# Interface edits in a minibinder against a Knr4/Smi1-like protein

The target is a Knr4/Smi1-like domain-containing protein from Bacillales. Its binding site spans helices, strands and loops, mixing acidic and polar side chains with tyrosines, a histidine and an isoleucine.

Target sequence: MVEEGSIVKRTLDSLKKRLEENGNIIQIQVEEGYLSRVECTFNPPASDEEIKDFEKKTGLILPNDYKEFLKISNGCRLFDDIESGGEIELYSLEQIIEYNEYNDEFEGCYDIAYIYQDNIVINSKYVIEKKKNYLFWKGHIDQFEEAIPLEMNFELWLDRFIISSGTKFWSWSIYTAENYYELS

Starting binder, with 69 residues and three helices: SEEDMKAIRLFVRVVIKARQMTPDSAEQQVEQYANKVRAGDLTTRTLVVLAALRVVRAEKRAARKANGQ

Structure prediction before any mutation:
Amino acid sequence: MVEEGSIVKRTLDSLKKRLEENGNIIQIQVEEGYLSRVECTFNPPASDEEIKDFEKKTGLILPNDYKEFLKISNGCRLFDDIESGGEIELYSLEQIIEYNEYNDEFEGCYDIAYIYQDNIVINSKYVIEKKKNYLFWKGHIDQFEEAIPLEMNFELWLDRFIISSGTKFWSWSIYTAENYYELS
Amino acid sequence: SEEDMKAIRLFVRVVIKARQMTPDSAEQQVEQYANKVRAGDLTTRTLVVLAALRVVRAEKRAARKANGQ
């Protein structure tokens, strides 16, 4: 029986090992085709109490696999260029509260990440209804009603995102059109 | 009124979100929304978003000048 969120630990352990073996600076190829020297910053883990208090305070539902991420790192920055920085941030619980404060209510949606003008969104209604593909994405400025299904849960999304070295695969027309239906 | 409060909430939300952007990303978002207006989108949402983005762009430009950029 595979536990929810077990992929998160495997994904992050692999990334951290790669970072540690390379002096905490690794090279990735960005979509523009050049090499970037990047680092990652991992916040301390959230406690079980902090997680429970968040759910009580907000009424938002944290999926079990996403809780496993928070228990490893209460937010993080990924693939920041060491000279110019970056825009890949997975939010801490505190940031979720701060950055979602003025959002209009829609199905208990909340942003959990900011990635180069996009958000990754958890839909609490999907989580309550036990739909495993509860992630959506949207433009950072867009309303939750405009969010597009990722057809993934957090642990699979994170693994694919890290394997692709931080590529915004969800915004490619190839992946959202013919590739999904033509590939097996 | 309810419409005014909705517009204020939207303005504040966009300011908060746009502050997370780099100066270059903020410039791109201003241009994108300015282009929507040029194309005829004069909805309250688009105009409020553009106004908020311009405020944040001005903040980021001022910060660059203060840092000698």

All structures and binding effects described here are predicted by computation, and none has been measured.

## Round 1: p.Gln20Met + p.Met21Trp

The pair p.Gln20Met + p.Met21Trp ranks far worse than the start. Binder Gln20 originally hydrogen-bonds to target Tyr91 and His140, while Met21, in the binder's adjoining loop, rests against target Tyr114, His140 and Ile141. The variant cannot be placed reliably, so lost hydrogen bonds and excess bulk are only possible causes.

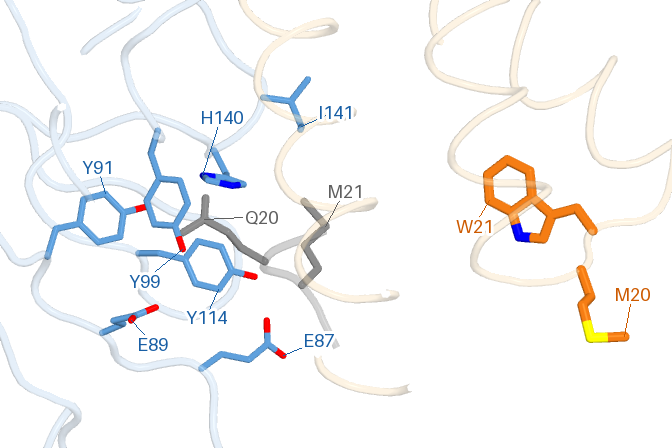
The edits p.Gln20Met + p.Met21Trp are overlaid on the earlier pose near target Tyr99, Tyr114 and His140, with old side chains gray, new ones orange and target residues blue. Throughout, dashed lines are the polar contacts of just the one model drawn; a bond that most other predictions lack is treated as absent in the text.

## Round 2: p.Arg13Lys + p.Met21Leu

Combining p.Arg13Lys + p.Met21Leu is predicted to be severely damaging. In the starting binder, Arg13 of helix 1 forms a salt bridge with target Asp104 and a hydrogen bond to the Tyr102 backbone. The edits preserve charge and hydrophobicity, yet no dependable complex emerges, suggesting that side-chain shape matters.

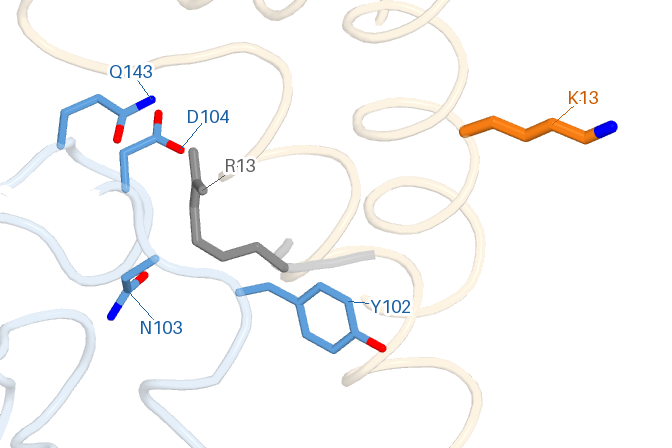
The edit p.Arg13Lys is overlaid on the earlier pose near target Tyr102 and Asp104.

## Round 3: p.Ile16Gly + p.Met21Phe

With p.Ile16Gly + p.Met21Phe, the design ranks far better and becomes the running best. Binder Phe21 keeps methionine's partners and adds target Gln117, plausibly because a flat ring suits this partly aromatic surface. Binder Gly16 nearly relinquishes target Tyr102, while neighboring Lys17 gains contacts with target Tyr102 and Asn103, and binder Arg9 and Val12 lose contacts there. Neither edit can be credited alone.

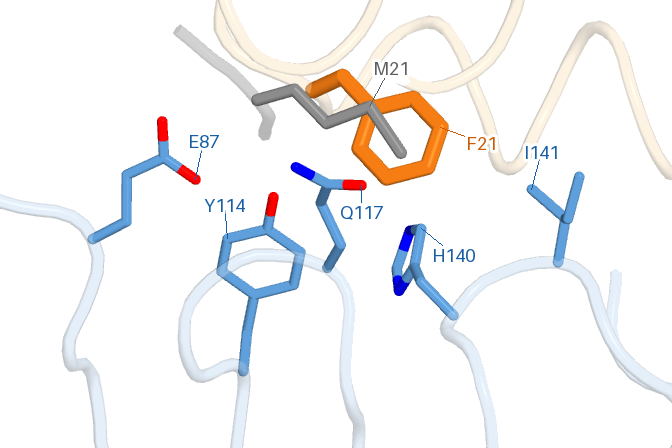
The edit p.Met21Phe is shown with target Tyr114, Gln117, His140 and Ile141.

## Round 4: p.Arg13Asn + p.Ser25His

The edits p.Arg13Asn + p.Ser25His are computed to be strongly unfavorable. Binder Asn13 gives up target Gln143 but hydrogen-bonds to the Tyr102 backbone, and binder His25 retains serine's partners, target Glu87 and Gln117. The cost may lie in indirect losses, including the salt bridge from binder Lys17 to target Asp111.

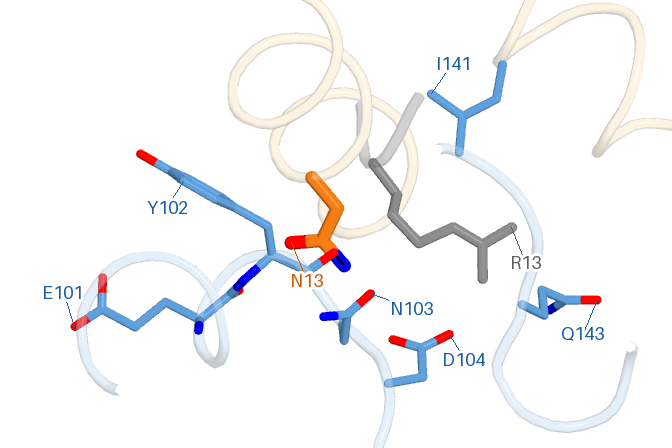
The edit p.Arg13Asn is shown with target Tyr102 and Gln143.

## Round 5: p.Phe21His

On its own, p.Phe21His ranks far worse than the running best. Histidine keeps target Tyr114 but loses Gln117, His140 and Ile141. A smaller, more polar ring apparently cannot cover this patch as phenylalanine does.

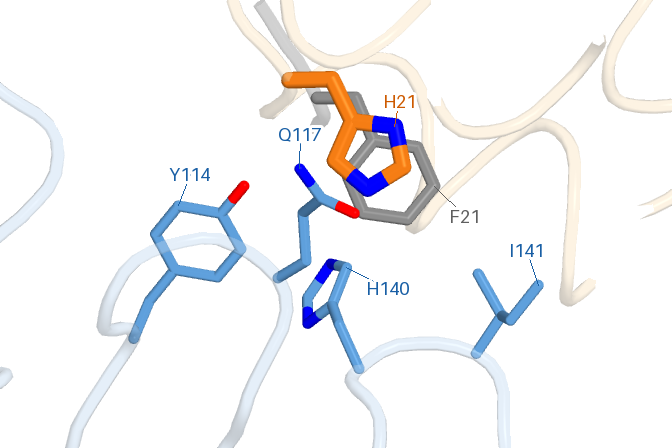
The edit p.Phe21His is shown with target Tyr114, His140 and Ile141.

## Round 6: p.Lys17His + p.Gln20Arg

Together, p.Lys17His + p.Gln20Arg are predicted to be highly damaging, and the binding arrangement becomes uncertain. In the running best, Lys17 reaches past target His140 to pair with Asp111, and binder Gln20 hydrogen-bonds to that histidine. A short, mostly neutral replacement for lysine probably forfeits the salt bridge, though the arginine may also contribute.

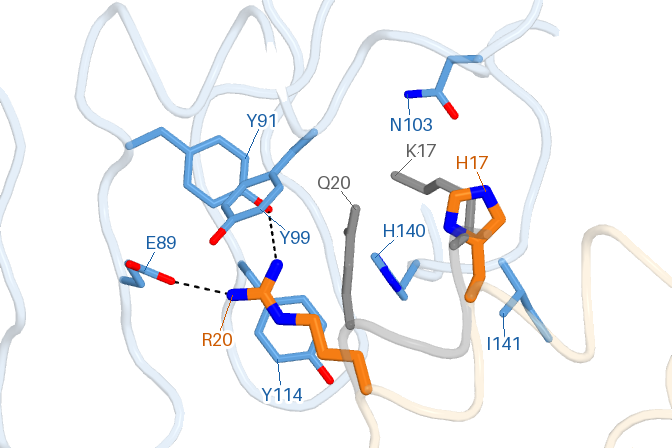
The edits p.Lys17His + p.Gln20Arg are shown with target Tyr99, Asn103 and His140.

## Round 7: p.Arg13Phe + p.Ser25Leu

The variant p.Arg13Phe + p.Ser25Leu ranks far worse. Binder Phe13 adds packing against target Asn103 and Ile141, but Leu25 in helix 2 cannot supply serine's hydrogen bond to target Glu87, and binder Phe21 loses target Gln117. The added nonpolar contact seems insufficient compensation.

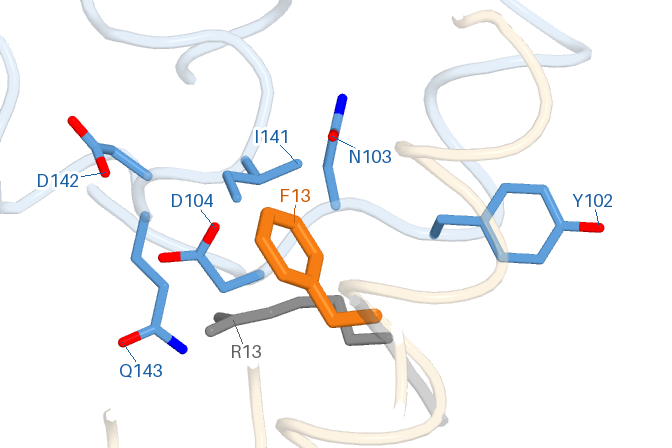
The edit p.Arg13Phe is shown with target Tyr102, Asn103, Ile141 and Gln143.

## Round 8: p.Ser25Gln + p.Leu53Glu

Introducing p.Ser25Gln + p.Leu53Glu is computed to be very unfavorable, leaving no trustworthy model of the complex. Glutamine may be too long for serine's place beside target Glu87. In binder helix 3, glutamate puts a charge where Leu53 meets the nonpolar target Ile141, another possible cost.

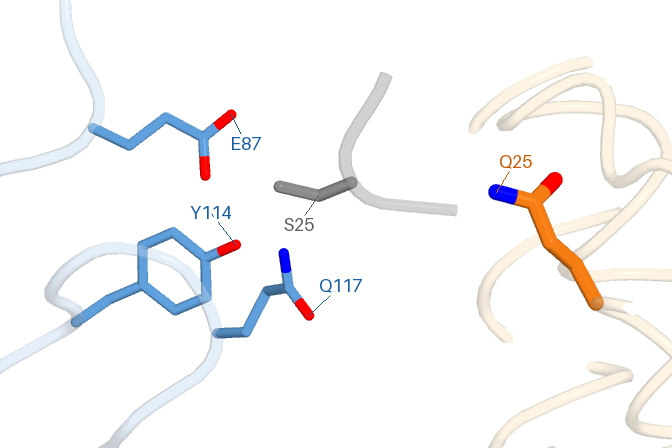
The edit p.Ser25Gln is overlaid on the earlier pose near target Glu87 and Gln117.

## Round 9: p.Leu10Glu

The edit p.Leu10Glu is predicted to be advantageous and is carried forward. Leu10 in binder helix 1 has no persistent partner, whereas glutamate hydrogen-bonds to target Gln143. That bond may outweigh both the nearby negative charge of target Asp104 and the lost contact between binder Arg13 and target Tyr102.

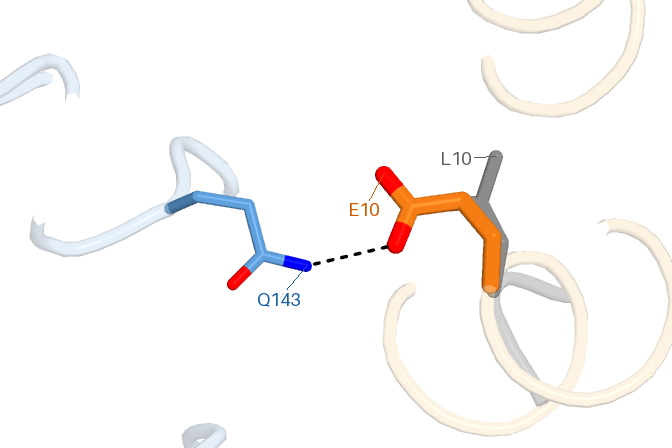
The edit p.Leu10Glu is shown with target Gln143.

## Round 10: p.Gly16Met + p.Gln20Trp

Against the new running best, p.Gly16Met + p.Gln20Trp ranks far worse. Both edits add bulk to helix 1 near target Tyr99 and Tyr102, and the binder glutamine that bonds to target His140 disappears. Crowding is plausible, but the variant's placement is too uncertain to confirm it.

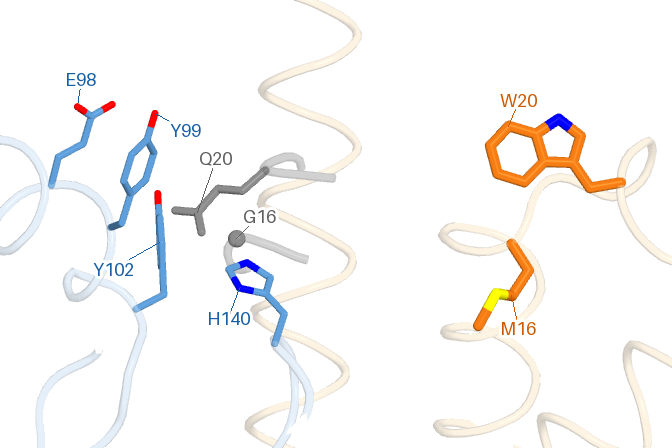
The edits p.Gly16Met + p.Gln20Trp are overlaid on the earlier pose near target Tyr99, Tyr102 and His140.

## Round 11: p.Gln32Ile

The edit p.Gln32Ile is predicted to be tolerated, ranking about level, and the running best stands. Gln32 in binder helix 2 makes no lasting target contact and isoleucine only grazes target Gln117, consistent with a peripheral position.

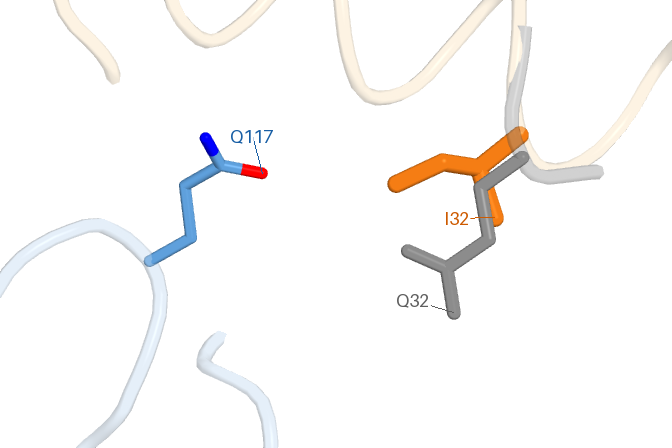
The edit p.Gln32Ile is shown with target Gln117.

## Round 12: p.Lys36Thr

The single edit p.Lys36Thr is computed to be strongly unfavorable, with no reliable bound geometry. Contacts do not explain this, since binder Lys36 has no regular target partner. Threonine's branched side chain might destabilize helix 2.

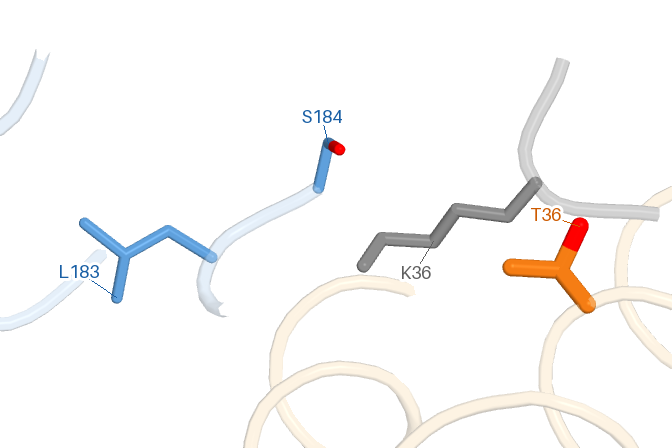
The edit p.Lys36Thr is overlaid on the earlier pose near target Leu183 and Ser184.

## Round 13: p.Gln32Ile + p.Val49Arg

The combination p.Gln32Ile + p.Val49Arg ranks better, and both edits enter the running best. Val49 in binder helix 3 only brushes target Ile141, whereas arginine lies against it and forms salt bridges with target Asp142 and Glu146. Because p.Gln32Ile alone is neutral, the gain probably comes from arginine, whose long stem and positive tip suit this nonpolar and acidic patch.

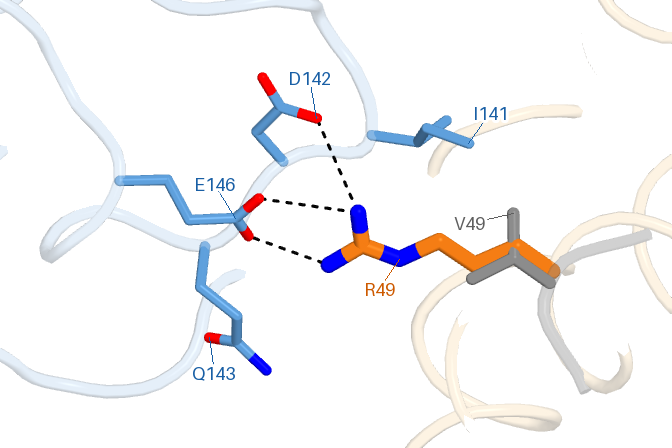
The edit p.Val49Arg is shown with target Ile141, Asp142 and Glu146.

## Round 14: p.Gly16Gln + p.Lys65Ala

Adding p.Gly16Gln + p.Lys65Ala leaves the ranking essentially unchanged, and neither is kept. Binder Gln16 gains packing against target Tyr102, perhaps offset by the lost hydrogen bond from binder Lys17 to the target Tyr99 backbone. Binder position 65 has no consistent target contact in either form.

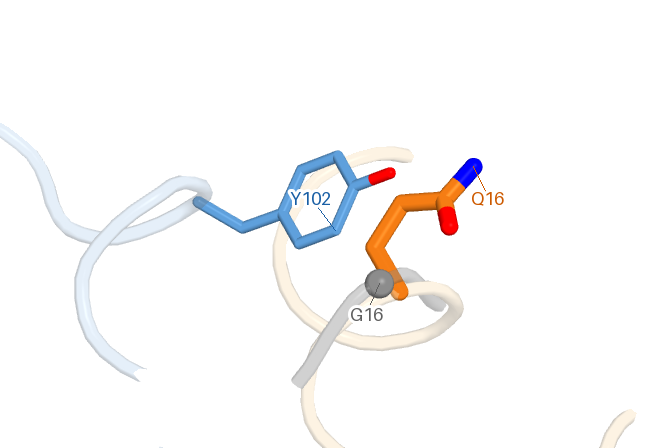
The edit p.Gly16Gln is shown with target Tyr102.

## Round 15: p.Arg45Gln

The edit p.Arg45Gln is predicted to be tolerated, without gain, and is not retained. It reduces a salt bridge from binder helix 3 to target Glu146 to a glancing contact. Binder Arg49 also pairs with that glutamate, which may make the bridge dispensable.

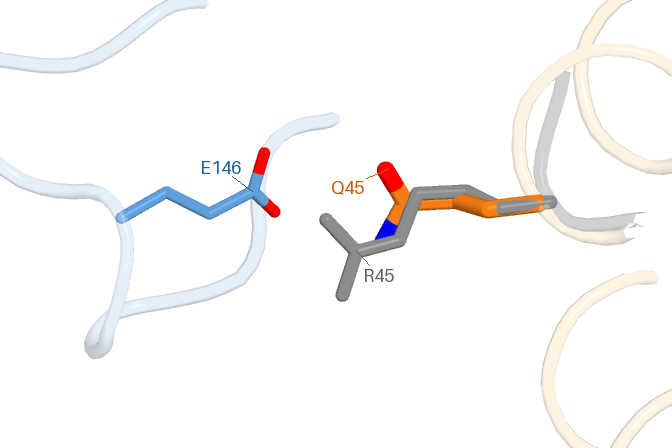
The edit p.Arg45Gln is shown with target Glu146.

## Round 16: p.Val14Met + p.Ser25Asp

The design carrying p.Val14Met + p.Ser25Asp ranks worse. Binder Met14 maintains valine's contact with target Ile141. Binder Asp25 still hydrogen-bonds to target Tyr114 but sets a negative charge beside Glu87, which loses its bonds to binder positions 22 and 25. Repulsion is a likely cause, although the edits are not separated.

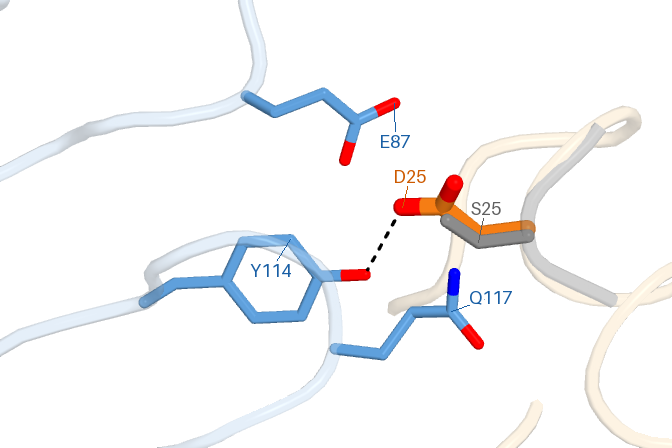
The edit p.Ser25Asp is shown with target Glu87, Tyr114 and Gln117.

## Round 17: p.Gln29Ile

The edit p.Gln29Ile is predicted to be severely damaging and yields no well-defined complex. Gln29 in binder helix 2 both rests against and hydrogen-bonds to target Gln117. Isoleucine lacks the amide for that bond, which may explain the drop.

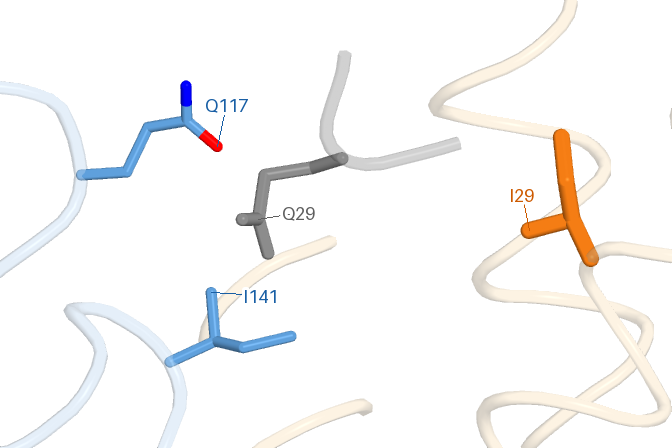
The edit p.Gln29Ile is overlaid on the earlier pose near target Gln117 and Ile141.

## The final design and what the target favors

The overall best is the round 13 design, which carries p.Leu10Glu + p.Ile16Gly + p.Met21Phe + p.Gln32Ile + p.Val49Arg. It ranks far better than the start, and its interface is predicted with confidence.

Final sequence: SEEDMKAIREFVRVVGKARQFTPDSAEQQVEIYANKVRAGDLTTRTLVRLAALRVVRAEKRAARKANGQ

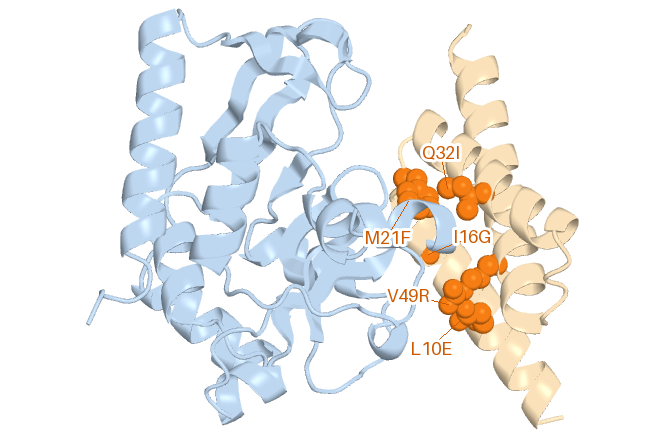
The final complex is shown with the target pale blue, the binder pale orange and side chains that differ from the start as orange spheres.

The predictions favor phenylalanine at binder position 21, against target Tyr114, Gln117, His140 and Ile141, with binder Val14, Tyr33 and Leu53 also covering that isoleucine. Around this center they favor retaining the binder's polar contacts: Lys17 for target Asp111, Gln20 for target His140, Thr22 and Ser25 for target Glu87, and Gln29 for target Gln117. Support for positions 17, 20 and 25 comes from paired edits, and for 22 from contacts alone. At the rim, they reward a hydrogen-bonding glutamate at binder position 10 and an arginine at 49 that reaches target Asp142 and Glu146.

Binder positions 16, 32, 45 and 65 accept some variation. The predictions disfavor histidine at 21, isoleucine at 29 and threonine at 36, along with every tested pair that replaces Arg13 or Gln20 or puts a larger or acidic side chain at 25.